Q: Which surface of the target does this minibinder cover?

A: It lies across strands of a FixH family protein from Psychrobacillus soli, where charged side chains border a hydrophobic patch. Every structure and binding effect discussed here is computed, not measured.

Q: The target sequence is: MVLTGCGAEEANHTNHEETTFQEIVVQIQTPEQLPVGEEVVLAAKVSQGEKAVDDADKVEFEVWESGLRDEGQMIEGTLTKDGVYEANYTFDHDGVYYMFAHTTARGLHTMPKQKLTVGSPDLSARITR

The starting binder is: QRRRRRWTPPLRYRVLARDPSGRIEPYEVELAYYEEAEGEEGPTYTIRARVESLGRGVPRPVRNRVLEEFARYLRRQ

Co-folded model of the target and the binder:
Amino acid sequence: MVLTGCGAEEANHTNHEETTFQEIVVQIQTPEQLPVGEEVVLAAKVSQGEKAVDDADKVEFEVWESGLRDEGQMIEGTLTKDGVYEANYTFDHDGVYYMFAHTTARGLHTMPKQKLTVGSPDLSARITR
Amino acid sequence: QRRRRRWTPPLRYRVLARDPSGRIEPYEVELAYYEEAEGEEGPTYTIRARVESLGRGVPRPVRNRVLEEFARYLRRQ
């Protein structure tokens, strides 16, 4: 008898290791200046190499006002196209905010951060005058 | 060389987690991370984990939860 059905495939094991740990890149696409009181789009593009990652395990946007991290919110992003994950959000007052785009994909987790300027940030808080 | 990842030594610990079938099972976790440099925006992290369980497959939700919890820990630095 012979084992004709399984011949050369045993030699292919070595090819898998080269592509297993290619890093992911997450690029926040949320605008840096945003209106207050209007629905805006939080967005991040996830890629690996030159390919869009349209099957990320999770993309969550964490948003908080500067100095108030404990009051931050987590908003789930959903794929809209070509590796871009989006969520709608409305800021209810002017301020300086930050966001993370927490991304879990390909056995990796990364979380880029971006400063968001919403409305006319309250420089007047330092100023009651 | 210059771009080689300077991963931390692996962290190993056991976690109890609910698998997709609904049962709570132990998993052994091996985590490593590195910090990517950034300008004025502060540090970011890429975390890679390998999650193993004794004699059973490693569910993607368990791996992802471990990654997310560890990321939360790192952010408190």

How do they meet?

A: The binder's third strand hydrogen-bonds to the target's backbone, while its helix forms salt bridges with target Asp57, Lys58 and Glu62. Each binder mutant is compared with the parent sequence, meaning the best design so far.

Q: Binder Arg4, in a loop, and Arg50, in the third strand, have no stable target contacts. Following R4F and R50K, how does binding compare?

A: It is predicted to be better, so this becomes the parent sequence. Neither new residue holds the target, but the binder shifts, bringing its Glu40 against target Tyr98 and its Thr44 against target Phe100. Neither mutation can be credited alone.

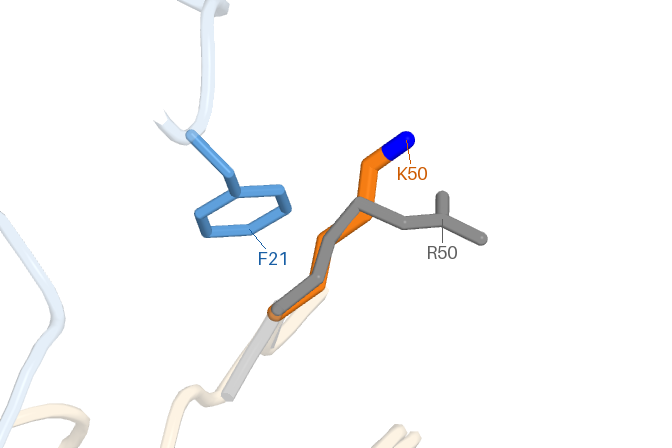
R50K near target Phe21, with the old side chain gray, the new one orange and the target's residues blue. Only one of the repeated predictions is pictured each time, with dashes for its possible hydrogen bonds; the text goes by what most predictions agree on, which may be fewer bonds.

Q: Binder Tyr13, in the first strand, also lacks a lasting contact. What does Y13F do to affinity?

A: It lowers predicted affinity, although Phe13 rests against target Leu3 in a shifted pose. That contact doesn't explain the loss.

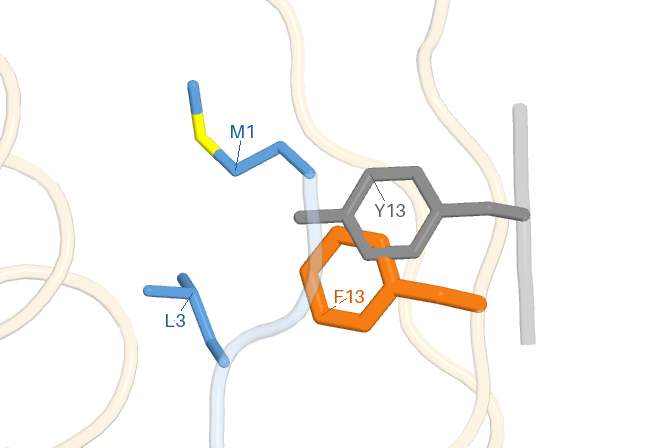
Y13F with target Met1 and Leu3.

Q: Binder Leu16, in the first strand, and Glu69, in the helix, have no regular target partners. Are L16R and E69Q good or bad for binding?

A: Bad, by prediction. The pose moves, but neither replacement engages the target, leaving the cause unclear.

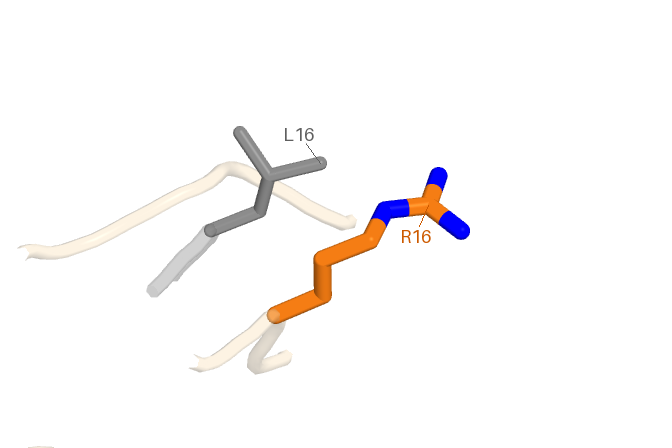
L16R, with no target residue close enough to draw.

Q: Binder Glu68, in the helix, forms a salt bridge with target Lys58 and a hydrogen bond with target Thr104. Is E68D, together with L16K, a gain, loss or wash?

A: A large predicted loss, with no reliable placement of the binder. Aspartate may be too short to reach those partners, though L16K could contribute.

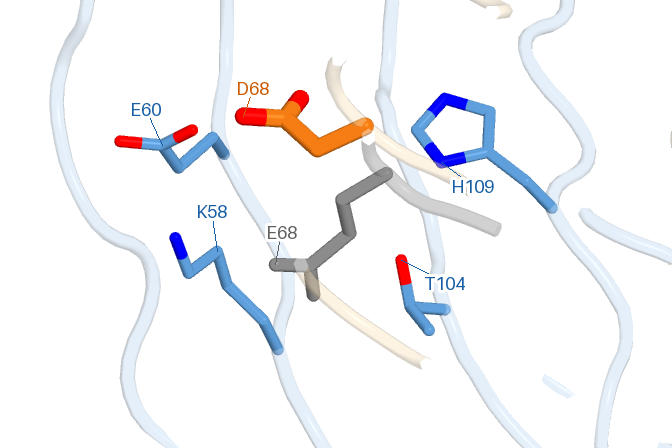
E68D with target Lys58, Glu60, Thr104 and His109.

Q: Binder Arg65 is in the helix but doesn't consistently touch the target. Is R65Y predicted to strengthen or weaken binding?

A: To weaken it. The modelled complex is too uncertain for its contacts to supply a reason.

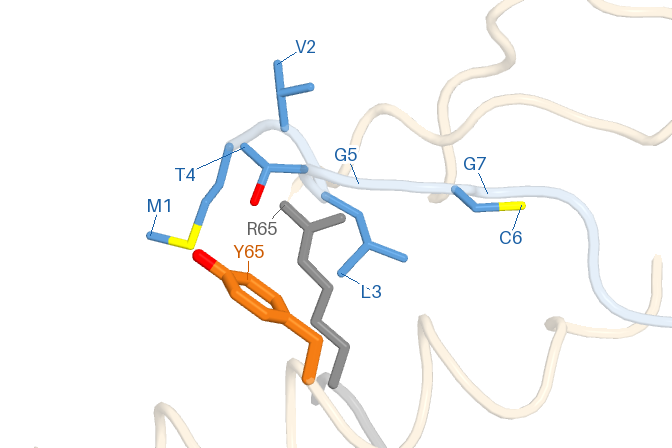
R65Y with target Met1 through Gly7.

Q: Binder Arg75, also in the helix, pairs with target Glu62 but sits near the like charge of target Arg69. Does binding drop with R75A?

A: No, predicted binding climbs, and the mutation is kept. Ala75 nestles against target Phe100 and Met111 and makes a backbone hydrogen bond to target Arg69. As the pose shifts, binder Ala71 reaches target Met111 and binder Arg72 pairs with target Glu60. Removing bulk and repulsion probably lets the helix settle better, outweighing the lost salt bridge.

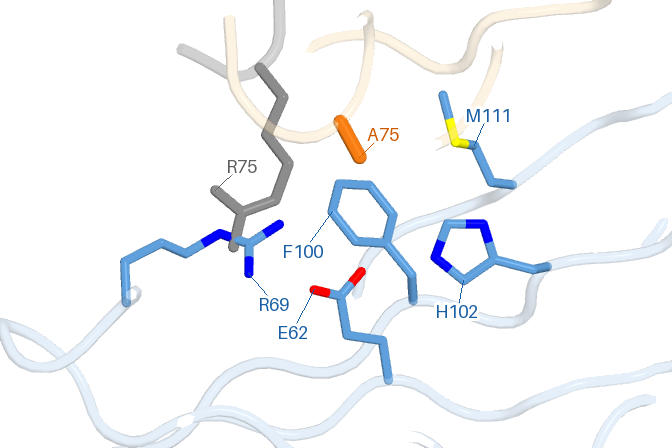
R75A with target Glu62, Arg69, Phe100, His102 and Met111.

Q: Next door, binder Leu74 only grazes target Met111. How does L74P compare with the parent sequence?

A: It is predicted to bind far worse, with no dependable pose. Proline lacks a backbone amide hydrogen and probably disrupts the helix.

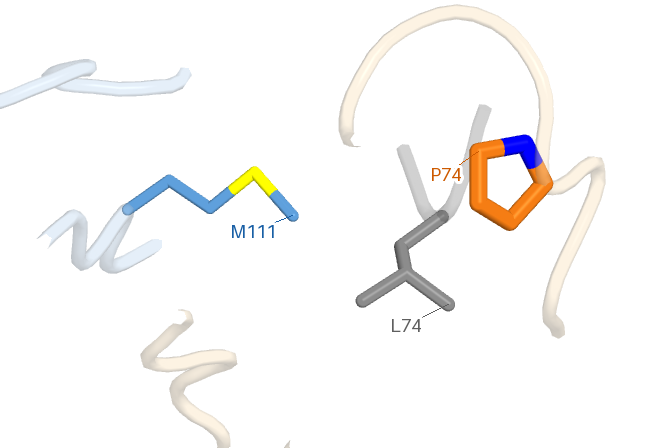
L74P, overlaid on the parent's pose, with target Met111.

Q: Binder loop residues Pro9 and Pro10 lack stable contacts, while its third-strand Tyr45 leans on target Met111. What do P9H, P10F and Y45R do to affinity?

A: They lower computed affinity. Arg45 makes a backbone hydrogen bond with target Lys113, the loop residues stay unengaged, and binder Leu67 leaves target Gly107. Losing the aromatic ring or the prolines' rigidity might be responsible.

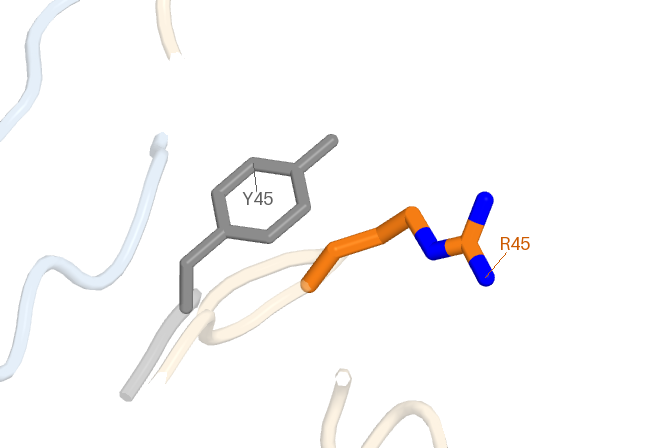
Y45R, with no target residue close enough to draw.

Q: Binder Glu36, in the second strand, has no steady partner, loop residue Glu41 touches target Lys115, and Leu74 brushes target Met111. Are E36I, E41Y and L74V good or bad?

A: Bad for predicted binding. Tyr41 hydrogen-bonds to target Glu32 and lies against target Gln114 and Lys115, while Ile36 and Val74 hold nothing. The helix loses contacts with target His109 and Arg69, which may cost more than the loop gains.

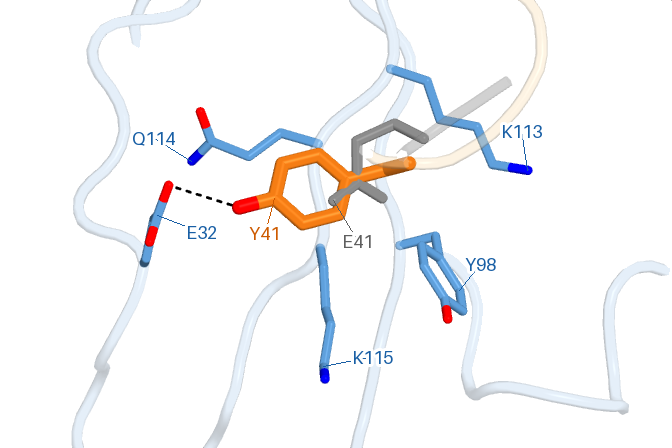
E41Y with target Glu32, Tyr98, Lys113, Gln114 and Lys115.

Q: In the binder's loops, Arg3 has no lasting contact and Thr44 rests on target Pro112. R3L with T44S: gain, loss or wash?

A: A predicted gain, and both are carried forward. Neither new residue holds the target, but binder Thr46 takes over at target Pro112, and binder Tyr45 meets target Lys113, bonding backbone to backbone. The smaller serine may ease strand pairing, though its effect isn't isolated.

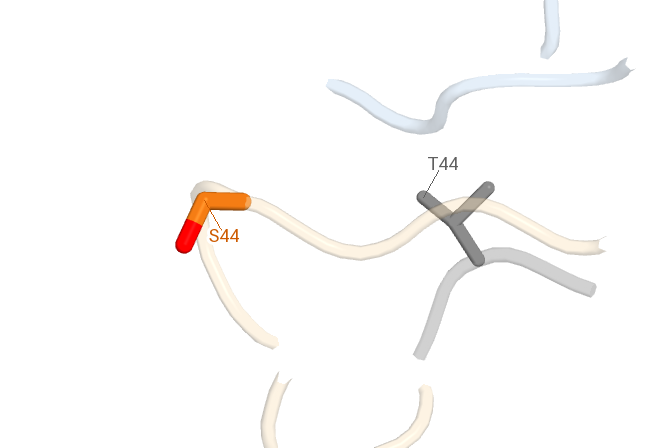
T44S, with no target residue close enough to draw.

Q: Binder loop residues Arg5 and Arg6 are unengaged, and its Glu36 now sits near the like charge of target Glu23. Should R5V, R6M and E36L strengthen or weaken binding?

A: They are predicted to weaken it greatly. Leu36 skims target Thr110 and Pro112, and the other two find no partner. Binder Tyr45 and Thr46 lose their packing, so a disturbed third strand may outweigh any relief of repulsion.

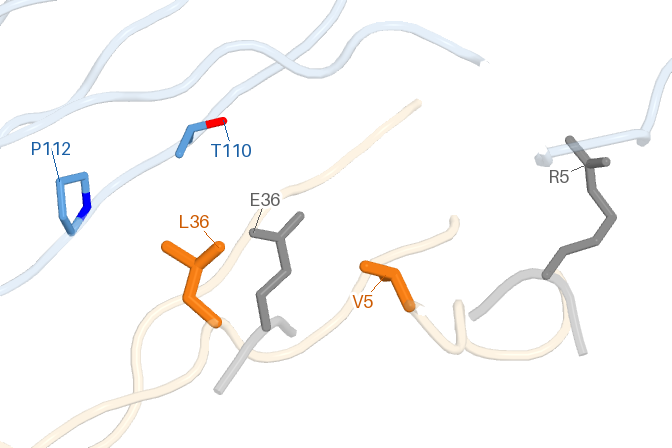
R5V and E36L with target Thr110 and Pro112.

Q: E36D shortens that same acidic residue, and E25L changes a second-strand position without a stable contact. Does binding drop?

A: Yes, predicted binding drops sharply. The binder adopts a different pose, with Asp36 just brushing target Thr110 and Leu25 unengaged. Either mutation could be responsible.

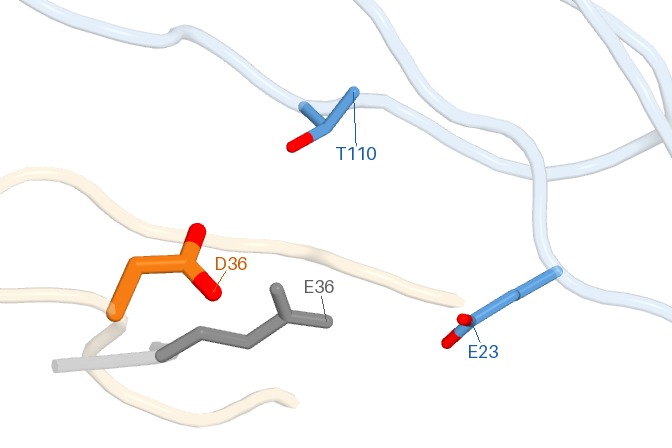
E36D with target Glu23 and Thr110.

Q: Binder Tyr13 still has no steady partner. How does Y13F compare with the current parent sequence?

A: It is predicted to bind far worse. Phe13 makes no lasting contact, and binder Tyr45 loses target Lys113, although binder Glu40 and Glu41 gain hydrogen bonds. Losses in both backgrounds suggest that the hydroxyl supports the binder's own shape.

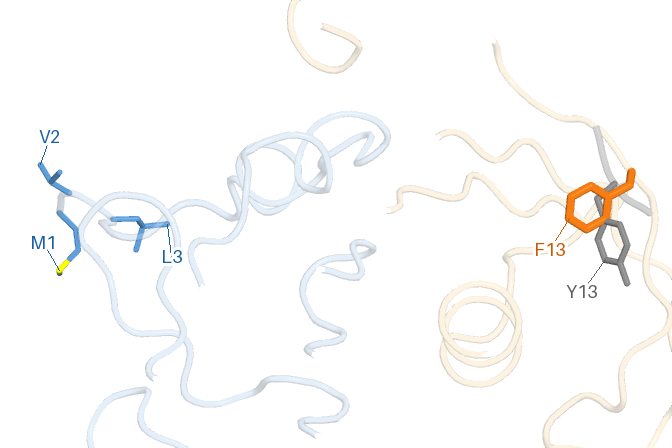
Y13F with target Met1, Val2 and Leu3.

Q: Neither the binder's loop Thr8 nor its helical Glu69 holds the target. What do T8S and E69D do to affinity?

A: They lower predicted affinity greatly, conservative as they look. The binder sits differently, and neither new residue has a contact that explains why.

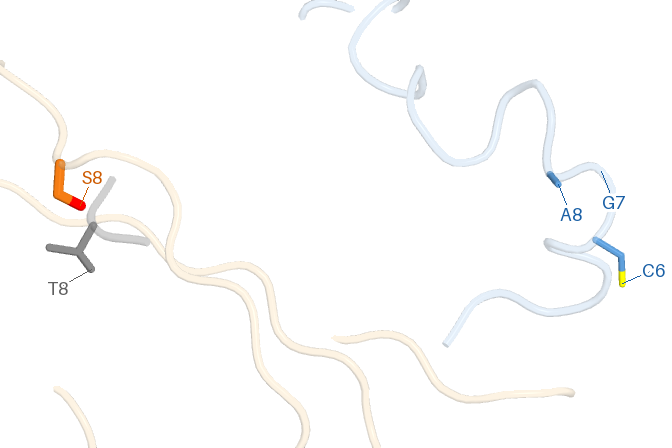
T8S with target Cys6, Gly7 and Ala8.

Q: Binder Ala75 sits on target Phe100 and Met111, while binder Pro10 remains unengaged. Are P10F and A75Y good or bad?

A: Very bad for modelled binding. Tyr75 keeps the backbone bond to target Arg69 but loses the hydrophobic contacts, and Phe10 adds none. The ring is probably too bulky here, though P10F may share the blame.

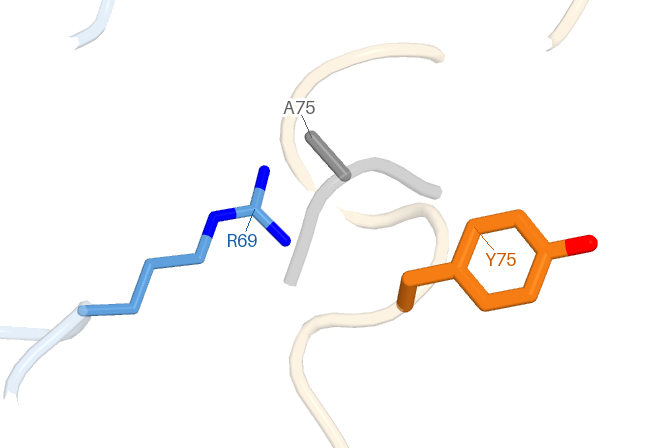
A75Y with target Arg69.

Q: Binder Ala71, in the helix, lies against target His109 and Met111, and binder Arg5 has no steady partner. R5Y with A71I: gain, loss or wash?

A: A large computed loss, with no trustworthy pose. Branched isoleucine may crowd a snug site, but R5Y cannot be excluded.

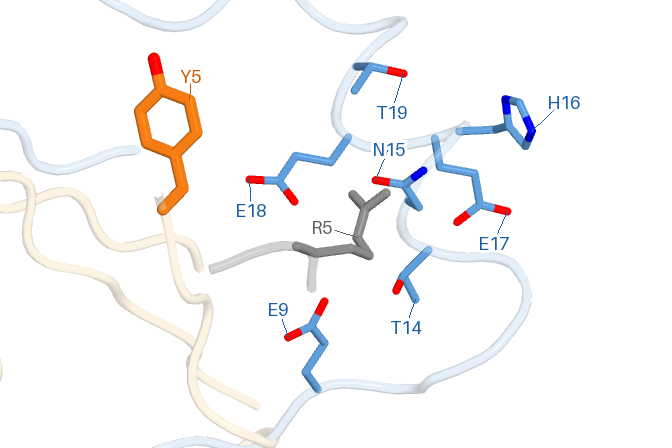
R5Y, overlaid on the parent's pose, with target Glu9 and Thr14 through Thr19.

Q: At the helix's end, binder Arg76 lies against the positive target Arg69 and pairs with target Asp70. Is R76E expected to strengthen or weaken binding?

A: It is expected to weaken it. Glu76 hardly reaches target Arg69, and the salt bridge is gone. Pairing with target Asp70 apparently matters more than removing the repulsion.

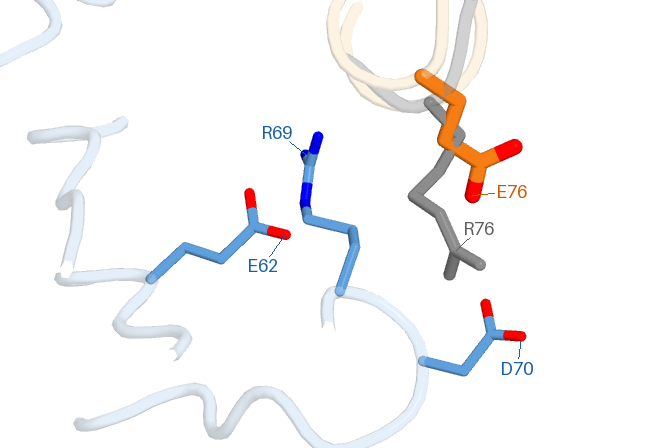
R76E with target Glu62, Arg69 and Asp70.

Q: Binder Tyr34, in the second strand, hydrogen-bonds to target Glu23, while the binder's third-strand Glu52 and loop Val58 lack stable contacts. Does binding drop with Y34R, E52Q and V58L?

A: No, predicted binding rises, making this the parent sequence. Arg34 forms a salt bridge with target Glu23, while Gln52 and Leu58 stay unengaged. Charge pairing is a plausible reason, though no mutant separates the three.

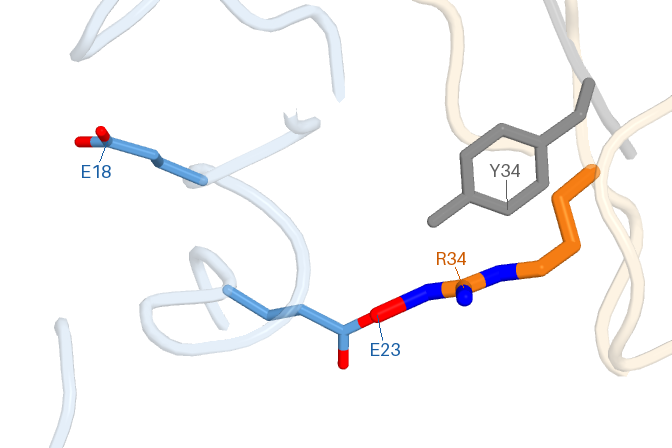
Y34R with target Glu18 and Glu23.

Q: Binder Glu41 now lacks a steady contact, and binder Ala75 still rests on target Phe100 and Met111. How does E41D with A75R compare?

A: It is predicted to bind far worse. Asp41 holds nothing. Arg75 touches target Phe100, His102 and Met111 and pairs with target Glu62, yet binder Arg72 loses target Glu60 and binder Arg76 leaves target Arg69. The long side chain may gain contacts at its neighbours' expense, though E41D could also matter.

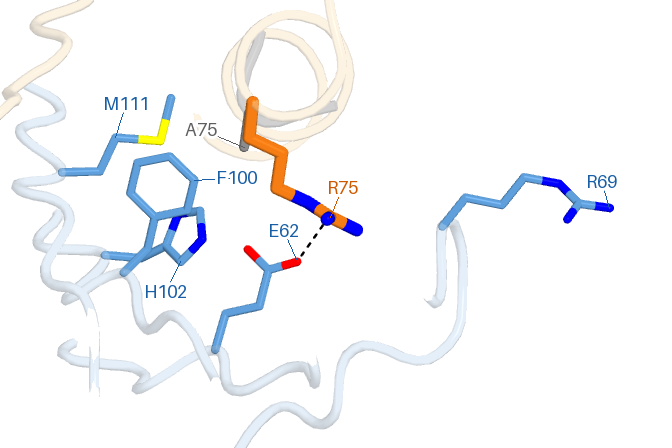
A75R with target Glu62, Arg69, Phe100, His102 and Met111.

Q: Which design is best overall?

A: The one carrying R3L, R4F, Y34R, T44S, R50K, E52Q, V58L and R75A. It is predicted to bind far better than the start, with a confidently modelled interface: QRLFRRWTPPLRYRVLARDPSGRIEPYEVELAYREEAEGEEGPSYTIRAKVQSLGRGLPRPVRNRVLEEFARYLARQ

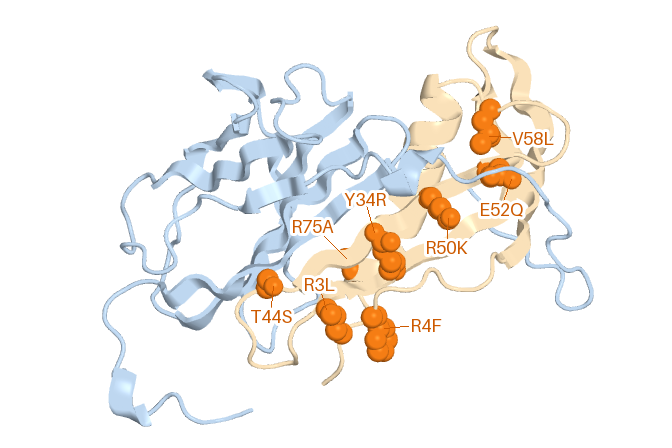
The final complex, target pale blue and binder pale orange, with side chains that differ from the start as orange spheres.

Q: What does this target want from a binder?

A: The predictions favor a paired strand beside a closely seated helix. Binder Tyr45, Ile47 and Ala49 bond to the backbone of target Lys113, Met111 and His109. Binder Ile47 and Leu67 supply hydrophobic packing, while the small Ala71 and Ala75 fit against target Met111.

Around that core, they favor complementary charges. The binder's Arg60 and Arg63 meet target Asp57, its Glu68 meets target Lys58, and its Arg72 and Arg76 meet target Glu60 and Asp70. On the strands, its Arg34 and Lys50 pair with target Glu23 and Glu17.

In the binder, they disfavor proline at 74, tyrosine at 65, charge reversal at 76 and removing Tyr13's hydroxyl. Combined mutations also caution against bulk at 71 or 75, shortening Glu68 and replacing Glu36. A new contact seems of little value if it unsettles the strand or helix.